Designing a minibinder for a Bacteroidota phosphodiester glycosidase domain

The target is a phosphodiester glycosidase domain-containing protein from Bacteroidota, possibly just one domain of it.

Target sequence: MLASCNTGKSNTADFITYIADPKKVDIRLYWKDDKGQLINSLGRLREYIISKNRKLVFAANAGMYKPDHAPQGLFIRNGHTIVAVDSGSGFGNFYLKPNGIFYITRGKKAVVCRTASFRYDPDVLFATQSGPMMVVEGQIHDSFRASSTSLNIRNGVGVLPDGRIVFAMSAKEVNFYTFASYFKELGCWNALYLDGFVSRTYLPEKNWEQFDGDFGVMIGVTE

Starting binder, 65 residues: VSSLGGYSEGDFLDFIEVLPEFVKEFGLNKLTFEEFLKLMRKEFPRVKLDEKKMKKVWEKVQKVL

Predicted structure:
Amino acid sequence: MLASCNTGKSNTADFITYIADPKKVDIRLYWKDDKGQLINSLGRLREYIISKNRKLVFAANAGMYKPDHAPQGLFIRNGHTIVAVDSGSGFGNFYLKPNGIFYITRGKKAVVCRTASFRYDPDVLFATQSGPMMVVEGQIHDSFRASSTSLNIRNGVGVLPDGRIVFAMSAKEVNFYTFASYFKELGCWNALYLDGFVSRTYLPEKNWEQFDGDFGVMIGVTE
Amino acid sequence: VSSLGGYSEGDFLDFIEVLPEFVKEFGLNKLTFEEFLKLMRKEFPRVKLDEKKMKKVWEKVQKVL
């Protein structure tokens, strides 16, 4: 049993990981509060969730954003498209192709897909766009190099074949290949890079509680 | 403060690692540091670039063949 599972010992010290079943937990995207004010940090998100008589069990920064904290690309909240898909070209990690979209449907299905594969659908409840894709149909992005010396604290999201979501942040600086390999080794079919500059995670069940940040859209899981 | 989802010197290094032909196409490995810094400020006017970190980036760019 343990030998066949290869317990994943490398992931407990190196990666802060939350695996969520979207059918069992409430996953949403957060940007502005009920008064239209930016939430922008994980600590303020926690305060906002507490004010709603709910418990924040996981949070992280989501897709990339502009200097005014508006979403860079696609942002759907409660079924309403707030920012349209960005299918353009440009400079920076967001525009490294393929890039992608993480979305949740009304039926509580979670998807990570390439931007080019996304189709507007009224069933999409929450969506955030980011880039690059890290794992594309089971394969690490063709351009990632294991020998890369470009090291960062990184966060991302992947989807397992059984529909569960993997959220992970590296505890140490790693290159893209090492980070993408983690999602592939967990079995993610697709995985999407979320970090553009600063990655933060709030995961109290693992004694990992970051409260700072100056983000756009954030991911929150509540009970 | 980043303008395109948290741009940094690390993002530029990630970008050229993934797309090294960008360096050659625009002759970035043939620029002096001052020319490189001027170009980066022109292309990313909303990003506050740290000159010391950008010097290290420029040095890595010079090694792209």
């Amino acid at each position: 049993m343990l030998a066949s599972c290869n317990t994943g010992k490398s992931n407990t010290a190196d990666f802060i990981t939350y695996i969520a079943d979207p059918k069992k937990v409430d996953i949403r995207l957060y940007w502005k509060d009920d008064k239209g004010q930016l939430i922008n940090s994980l600590g303020r998100l926690r305060e906002y969730i507490i004010s709603k008589n709910r418990k924040l069990v996981f949070a992280a920064n989501a897709g990339m954003y502009k200097p005014d904290h508006a979403p860079q690309g696609l942002f759907i909240r409660n079924g309403h498209t707030i920012v349209a898909v960005d299918s353009g070209s440009g400079f920076g990690n967001f525009y490294l192709k393929p890039n992608g979209i993480f979305y949740i449907t009304r039926g509580k299905k979670a998807v990570v897909c390439r931007t080019a594969s996304f189709r507007y659908d009224p069933d999409v409840l929450f969506a955030t766009q980011s880039g690059p894709m890290m794992v594309v149909e089971g394969q690490i992005h063709d351009s990632f190099r294991a020998s890369s010396t470009s090291l960062n604290i990184r966060n991302g999201v992947g989807v397992l074949p059984d529909g569960r979501i993997v959220f992970a942040m590296s505890a140490k600086e790693v290159n893209f290949y090492t980070f993408a390999s983690y999602f592939k080794e967990l079995g993610c079919w697709n995985a999407l890079y979320l970090d553009g500059f600063v990655s933060r995670t709030y995961l109290p069940e693992k004694n990992w509680e970051q409260f700072d940040g100056d983000f756009g859209v954030m991911i929150g899981v509540t009970e | 403060v980043s303008s395109l989802g948290g741009y940094s010197e690390g993002d530029f290094l990630d970008f050229i690692e993934v797309l090294p032909e960008f360096v050659k196409e625009f002759g970035l490995n043939k620029l002096t540091f001052e020319e490189f810094l001027k170009l980066m400020r022109k292309e990313f006017p909303r990003v506050k670039l740290d000159e010391k970190k950008m010097k290290k980036v420029w040095e890595k760019v010079q090694k792209v063949l």

The target's site is mostly loops, with hydrophobic Phe91, Leu96 and Phe176 beside polar Asn93, Ser150, Asn152 and Arg154. The binder meets it mainly through helix 1. All structures and outcomes here are computed, not measured, so real binding may differ. Each mutant is built from and compared with the baseline, the best design so far.

1. Problem: What do S3D in the binder's opening loop and G10Q and V18L in helix 1 do? Solution: They are predicted to be harmful. Binder Ser3 and Gly10 only graze the target, whereas Val18 nestles against target Leu96, Ser143, Phe144 and Phe176. The mutant cannot be placed reliably, perhaps because leucine crowds that patch.

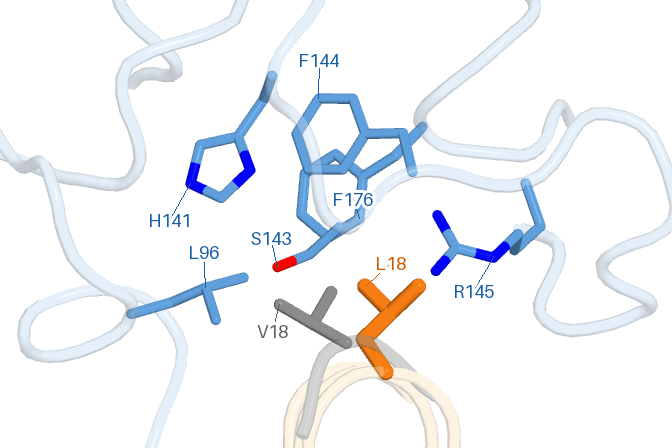
V18L, with the old side chain gray, the new one orange, and target residues including Leu96, Phe144 and Phe176 blue. In every panel, a dashed line is a polar contact in that particular model; some don't hold up in repeat predictions, and the text doesn't count them.

2. Problem: How do D11N and F15L in helix 1 fare with the loop substitution F44D? Solution: The set is predicted to be harmful, leaving the pose uncertain. In the baseline, Asp11 hydrogen-bonds to target Asn93, while binder Phe15 and Phe44 rest against target Phe91. Losing those rings may strip away hydrophobic cover.

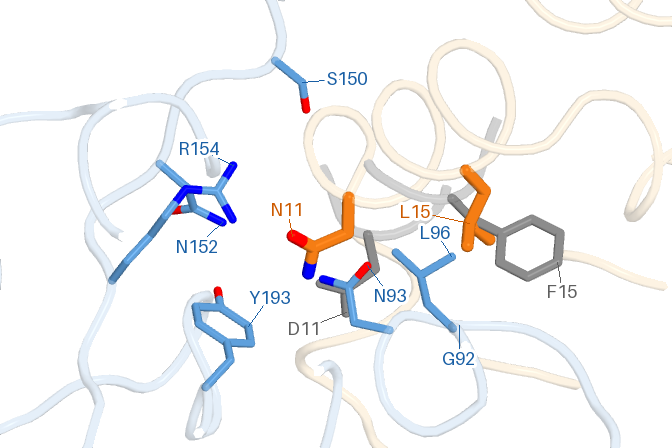
F15L and D11N near target Gly92, Asn93 and Leu96.

3. Problem: What about S3N with V18I and F22N in helix 1? Solution: The prediction is a harmful change, with no settled pose. Isoleucine enlarges the binder side chain facing target Leu96, and asparagine replaces a ring lying against target Phe91 with a polar amide. Either could spoil the fit.

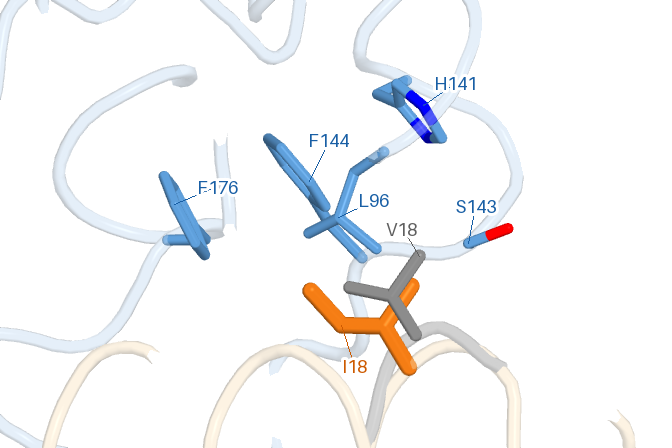
V18I among target Leu96, Ser143, Phe144 and Phe176.

4. Problem: What follows from Y7F in the opening loop and F12S in helix 1? Solution: This pair is predicted to be harmful. Binder Tyr7 only brushes target Phe197, but binder Phe12 leans on target Phe91, a contact serine is probably too small to keep. The mutant's placement is unclear.

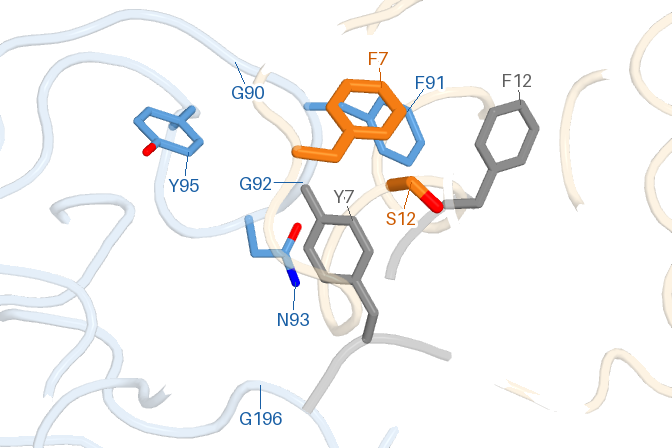
Y7F and F12S, overlaid on the baseline pose, with target Phe91 and Gly92.

5. Problem: How does the binder take S3D, Y7H and, in helix 1, D14E? Solution: Together they are predicted to be harmful, and no dependable pose emerges. Binder Asp14 hydrogen-bonds to target Asn93, Ser150 and Asn152 and forms a salt bridge with target Arg154. Glutamate keeps the charge, but its extra length may misalign this network.

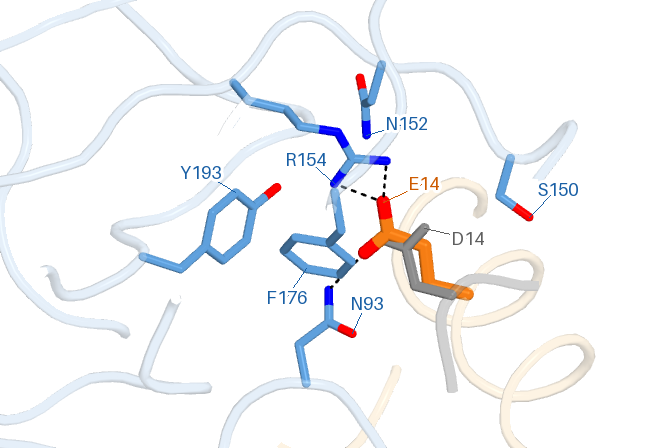
D14E beside target Asn93, Ser150, Asn152 and Arg154.

6. Problem: What happens with S3N, D11I and F15Y? Solution: A harmful effect is predicted, with the new contacts unresolved. Isoleucine cannot reproduce binder Asp11's hydrogen bond to target Asn93. Tyrosine adds a hydroxyl, possibly costly to bury, where binder Phe15 meets target Phe91, Gly92 and Leu96.

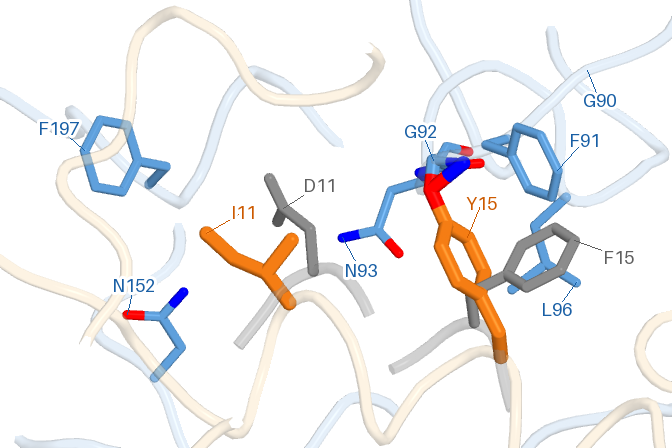
F15Y and D11I near target Phe91, Asn93 and Leu96.

7. Problem: What do G10D, D11N and F12W do to helix 1? Solution: They are predicted to be harmless but bring no gain, so the baseline stays. In a shifted pose, binder Asp10 makes a backbone hydrogen bond with target Asn152, binder Asn11 touches target Asn93 without the old hydrogen bond, and binder Trp12 has no lasting contact. Gains at target Ser89 and Gly90 may offset binder Asp14's lost bond to target Asn152 and binder Phe15's reduced packing.

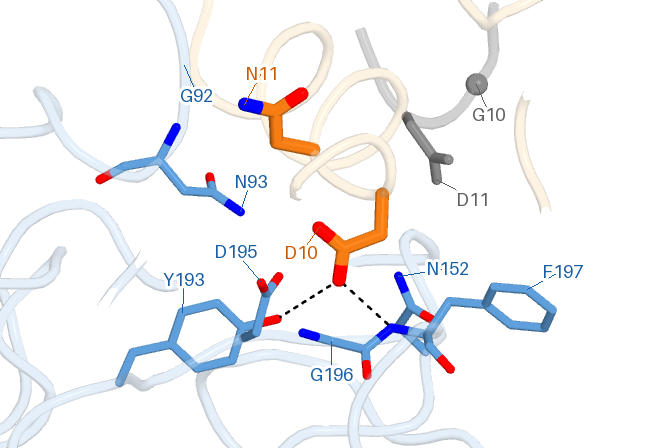
G10D and D11N, with the old binder overlaid on the new pose, near target Asn93 and Asn152.

8. Problem: How do D14L and E17Q, both in helix 1, fare? Solution: They are predicted to be harmful, and the binder finds no clear position. Leucine can make neither binder Asp14's salt bridge to target Arg154 nor its side-chain hydrogen bonds. That seems a likelier cause than neutralizing binder Glu17 beside target Ser148.

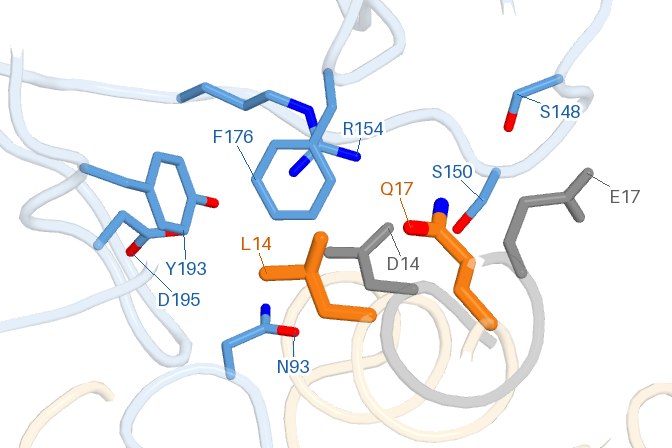
D14L and E17Q, overlaid on the baseline pose, with target Asn93, Ser148 and Arg154.

9. Problem: What comes of L4F in the opening loop with L13I and E17I in helix 1? Solution: The combination is predicted to be harmful, its pose doubtful. Binder Leu4 and Leu13 merely skim target Phe91 and Ser150, respectively, and binder Glu17 lies against target Ser148. These modest contacts do not explain the result.

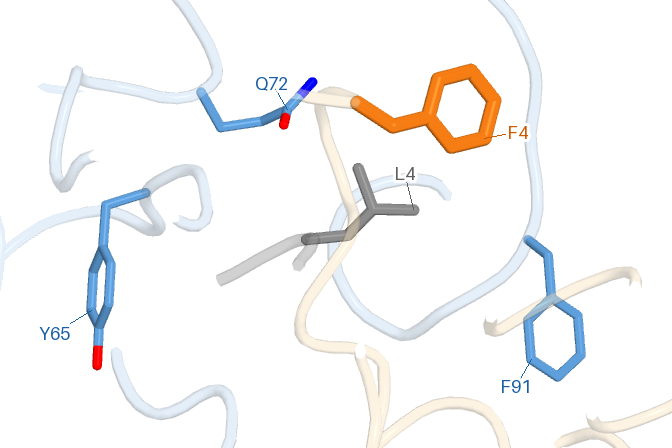
L4F, overlaid on the baseline pose, with target Tyr65, Gln72 and Phe91.

10. Problem: What about L13M with D14Q? Solution: This too is predicted to be harmful, without a trustworthy pose. Binder Leu13 is peripheral, so the likelier cause is exchanging binder Asp14 for a longer, neutral side chain that cannot form a salt bridge with target Arg154.

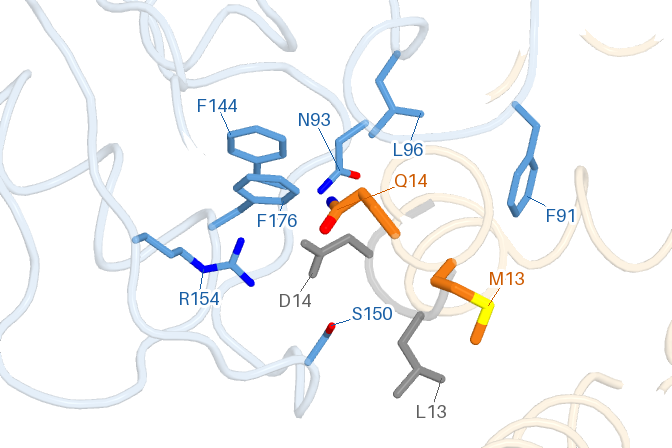
D14Q and L13M, overlaid on the baseline pose, with target Asn93, Ser150 and Arg154.

11. Problem: What does D11E do alongside L65V at the binder's C-terminus? Solution: The pair is predicted to be harmful. Glutamate lengthens the side chain that hydrogen-bonds to target Asn93, while binder Leu65 has no stable contact to lose. With the mutant's placement uncertain, the cause remains open.

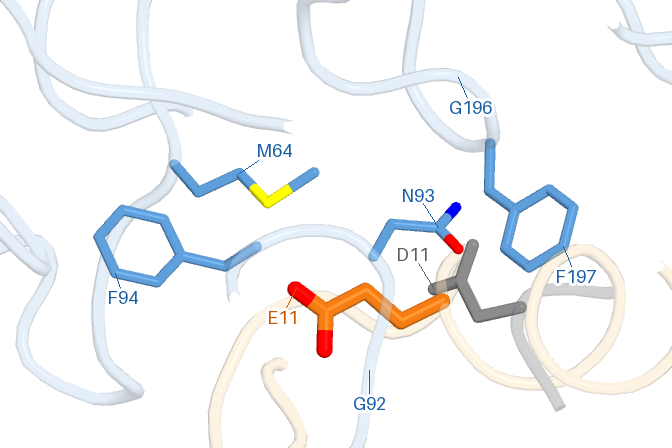
D11E near target Asn93, Gly196 and Phe197.

12. Problem: What does D11E do alongside L13Q? Solution: This pair is predicted to be very helpful and becomes the baseline. Binder Glu11 gives up the bond to target Asn93 and approaches the like-charged target Asp195, while binder Gln13 only grazes target Ser150, as leucine does. Neither explains the gain, which may come from a shift in pose. Binder Glu21 now meets target Leu96 and binder Phe22 reaches target Tyr95 and Leu96, although binder Phe12 and Phe15 lose contacts. Since D11E also occurs in mutant 11, its effect may depend on its partner.

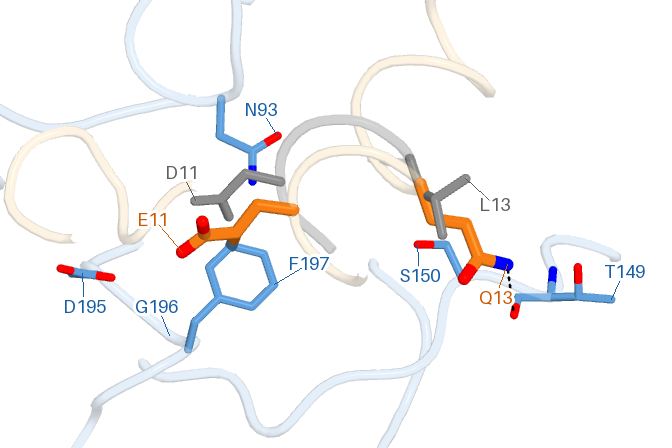
D11E and L13Q near target Asn93, Ser150 and Asp195.

13. Problem: How do E21Y and F26M in helix 1 fare with L65V? Solution: They are predicted to be helpful, and all are carried forward. Binder Tyr21 keeps the contact with target Leu96 but trades target Ser143 for Lys97, lying against it and hydrogen-bonding to its backbone. A ring tipped with a hydroxyl plausibly suits this mixed surface. Binder Met26 retains target Phe91 but not Ser89 or Gly90, and binder Val65 makes no steady contact.

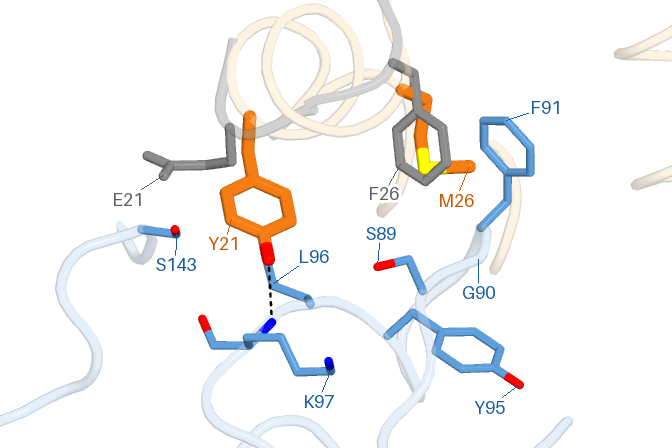
F26M and E21Y near target Phe91, Leu96 and Lys97.

14. Problem: What follows from G10Q, Y21E and F22Q? Solution: They are predicted to be very harmful, with no reliable pose, and are dropped. In the baseline, Gly10 makes a backbone hydrogen bond with target Asn152, while binder Tyr21 and Phe22 together cover target Phe91, Gly92, Tyr95, Leu96 and Lys97. Flexible polar side chains probably replace those rings poorly.

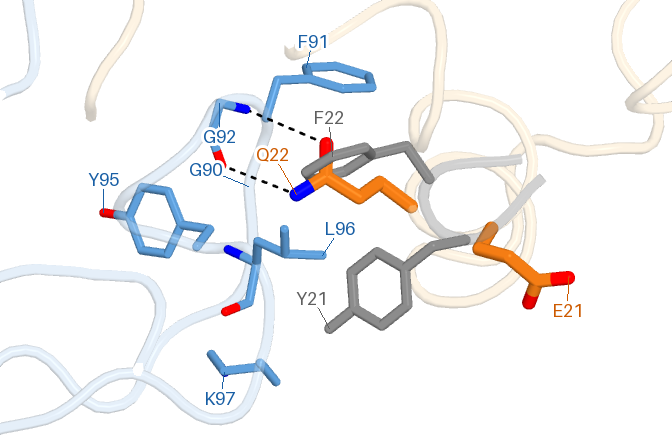
F22Q and Y21E near target Phe91, Tyr95, Leu96 and Lys97.

15. Problem: What happens with E17A and the loop substitution F44Y? Solution: A helpful effect is predicted, and both join the baseline. Alanine gives up binder Glu17's hydrogen bond to target Ser148, and binder Tyr44 stays at the fringe, near target Phe91 and Gly92. The benefit may be indirect: alanine favors helices, and binder Val1, Ser3 and Tyr7 gain contacts with target Pro67, Asp214 and Phe91, respectively.

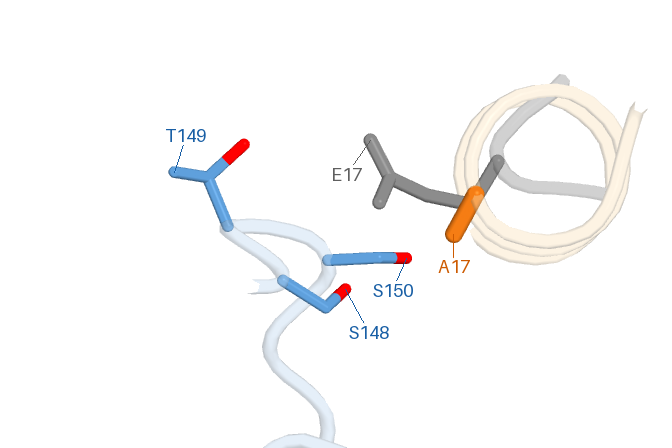
E17A beside target Ser148, Thr149 and Ser150.

16. Problem: What do S2K in the opening loop and E11F do? Solution: They are predicted to be very harmful, leaving the pose unresolved. Binder Ser2 lightly touches a patch including target Lys66, and binder Glu11 skims target Gly196 and Phe197. Charge repulsion from lysine or crowding by phenylalanine could be responsible.

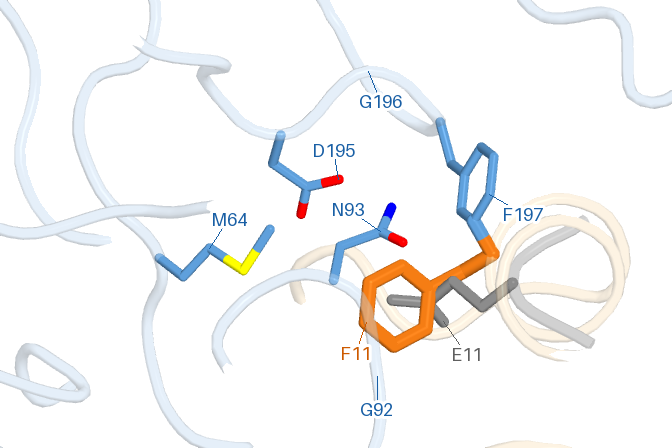
E11F near target Asp195, Gly196 and Phe197.

The best design is mutant 15, which carries D11E, L13Q, E17A, E21Y, F26M, F44Y and L65V. It is predicted to be far better than the start, with a confidently modelled interface.

Final sequence: VSSLGGYSEGEFQDFIAVLPYFVKEMGLNKLTFEEFLKLMRKEYPRVKLDEKKMKKVWEKVQKVV

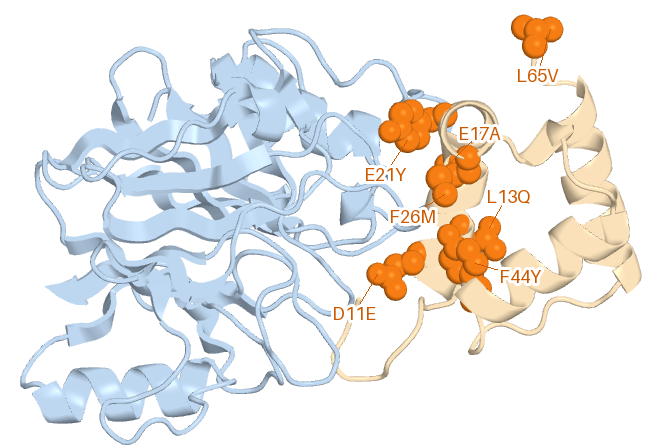
The whole final complex, with the target pale blue, the binder pale orange and side chains that differ from the start as orange spheres.

What does this target want from a binder? The predictions favor a short acid at binder position 14, where aspartate pairs with target Arg154 and hydrogen-bonds to target Asn93 and Ser150. They also favor hydrophobic cover for target Phe91, Tyr95 and Leu96, supplied by the binder's aromatic Phe15 and Phe22, compact Val18 and flexible Met26, with Tyr7, Leu28 and helix 2 also gathering around target Phe91. Binder Tyr21 adds packing and hydrogen bonds to the target backbone. At the edge, the preferred binder combination is Glu11, Gln13 and a small Ala17.

The predictions argue against lengthening or neutralizing binder Asp14, enlarging Val18, replacing Phe15, making position 22 polar, or putting a bulky hydrophobic residue at position 11. Every mutant combines substitutions, so each of these preferences remains an inference.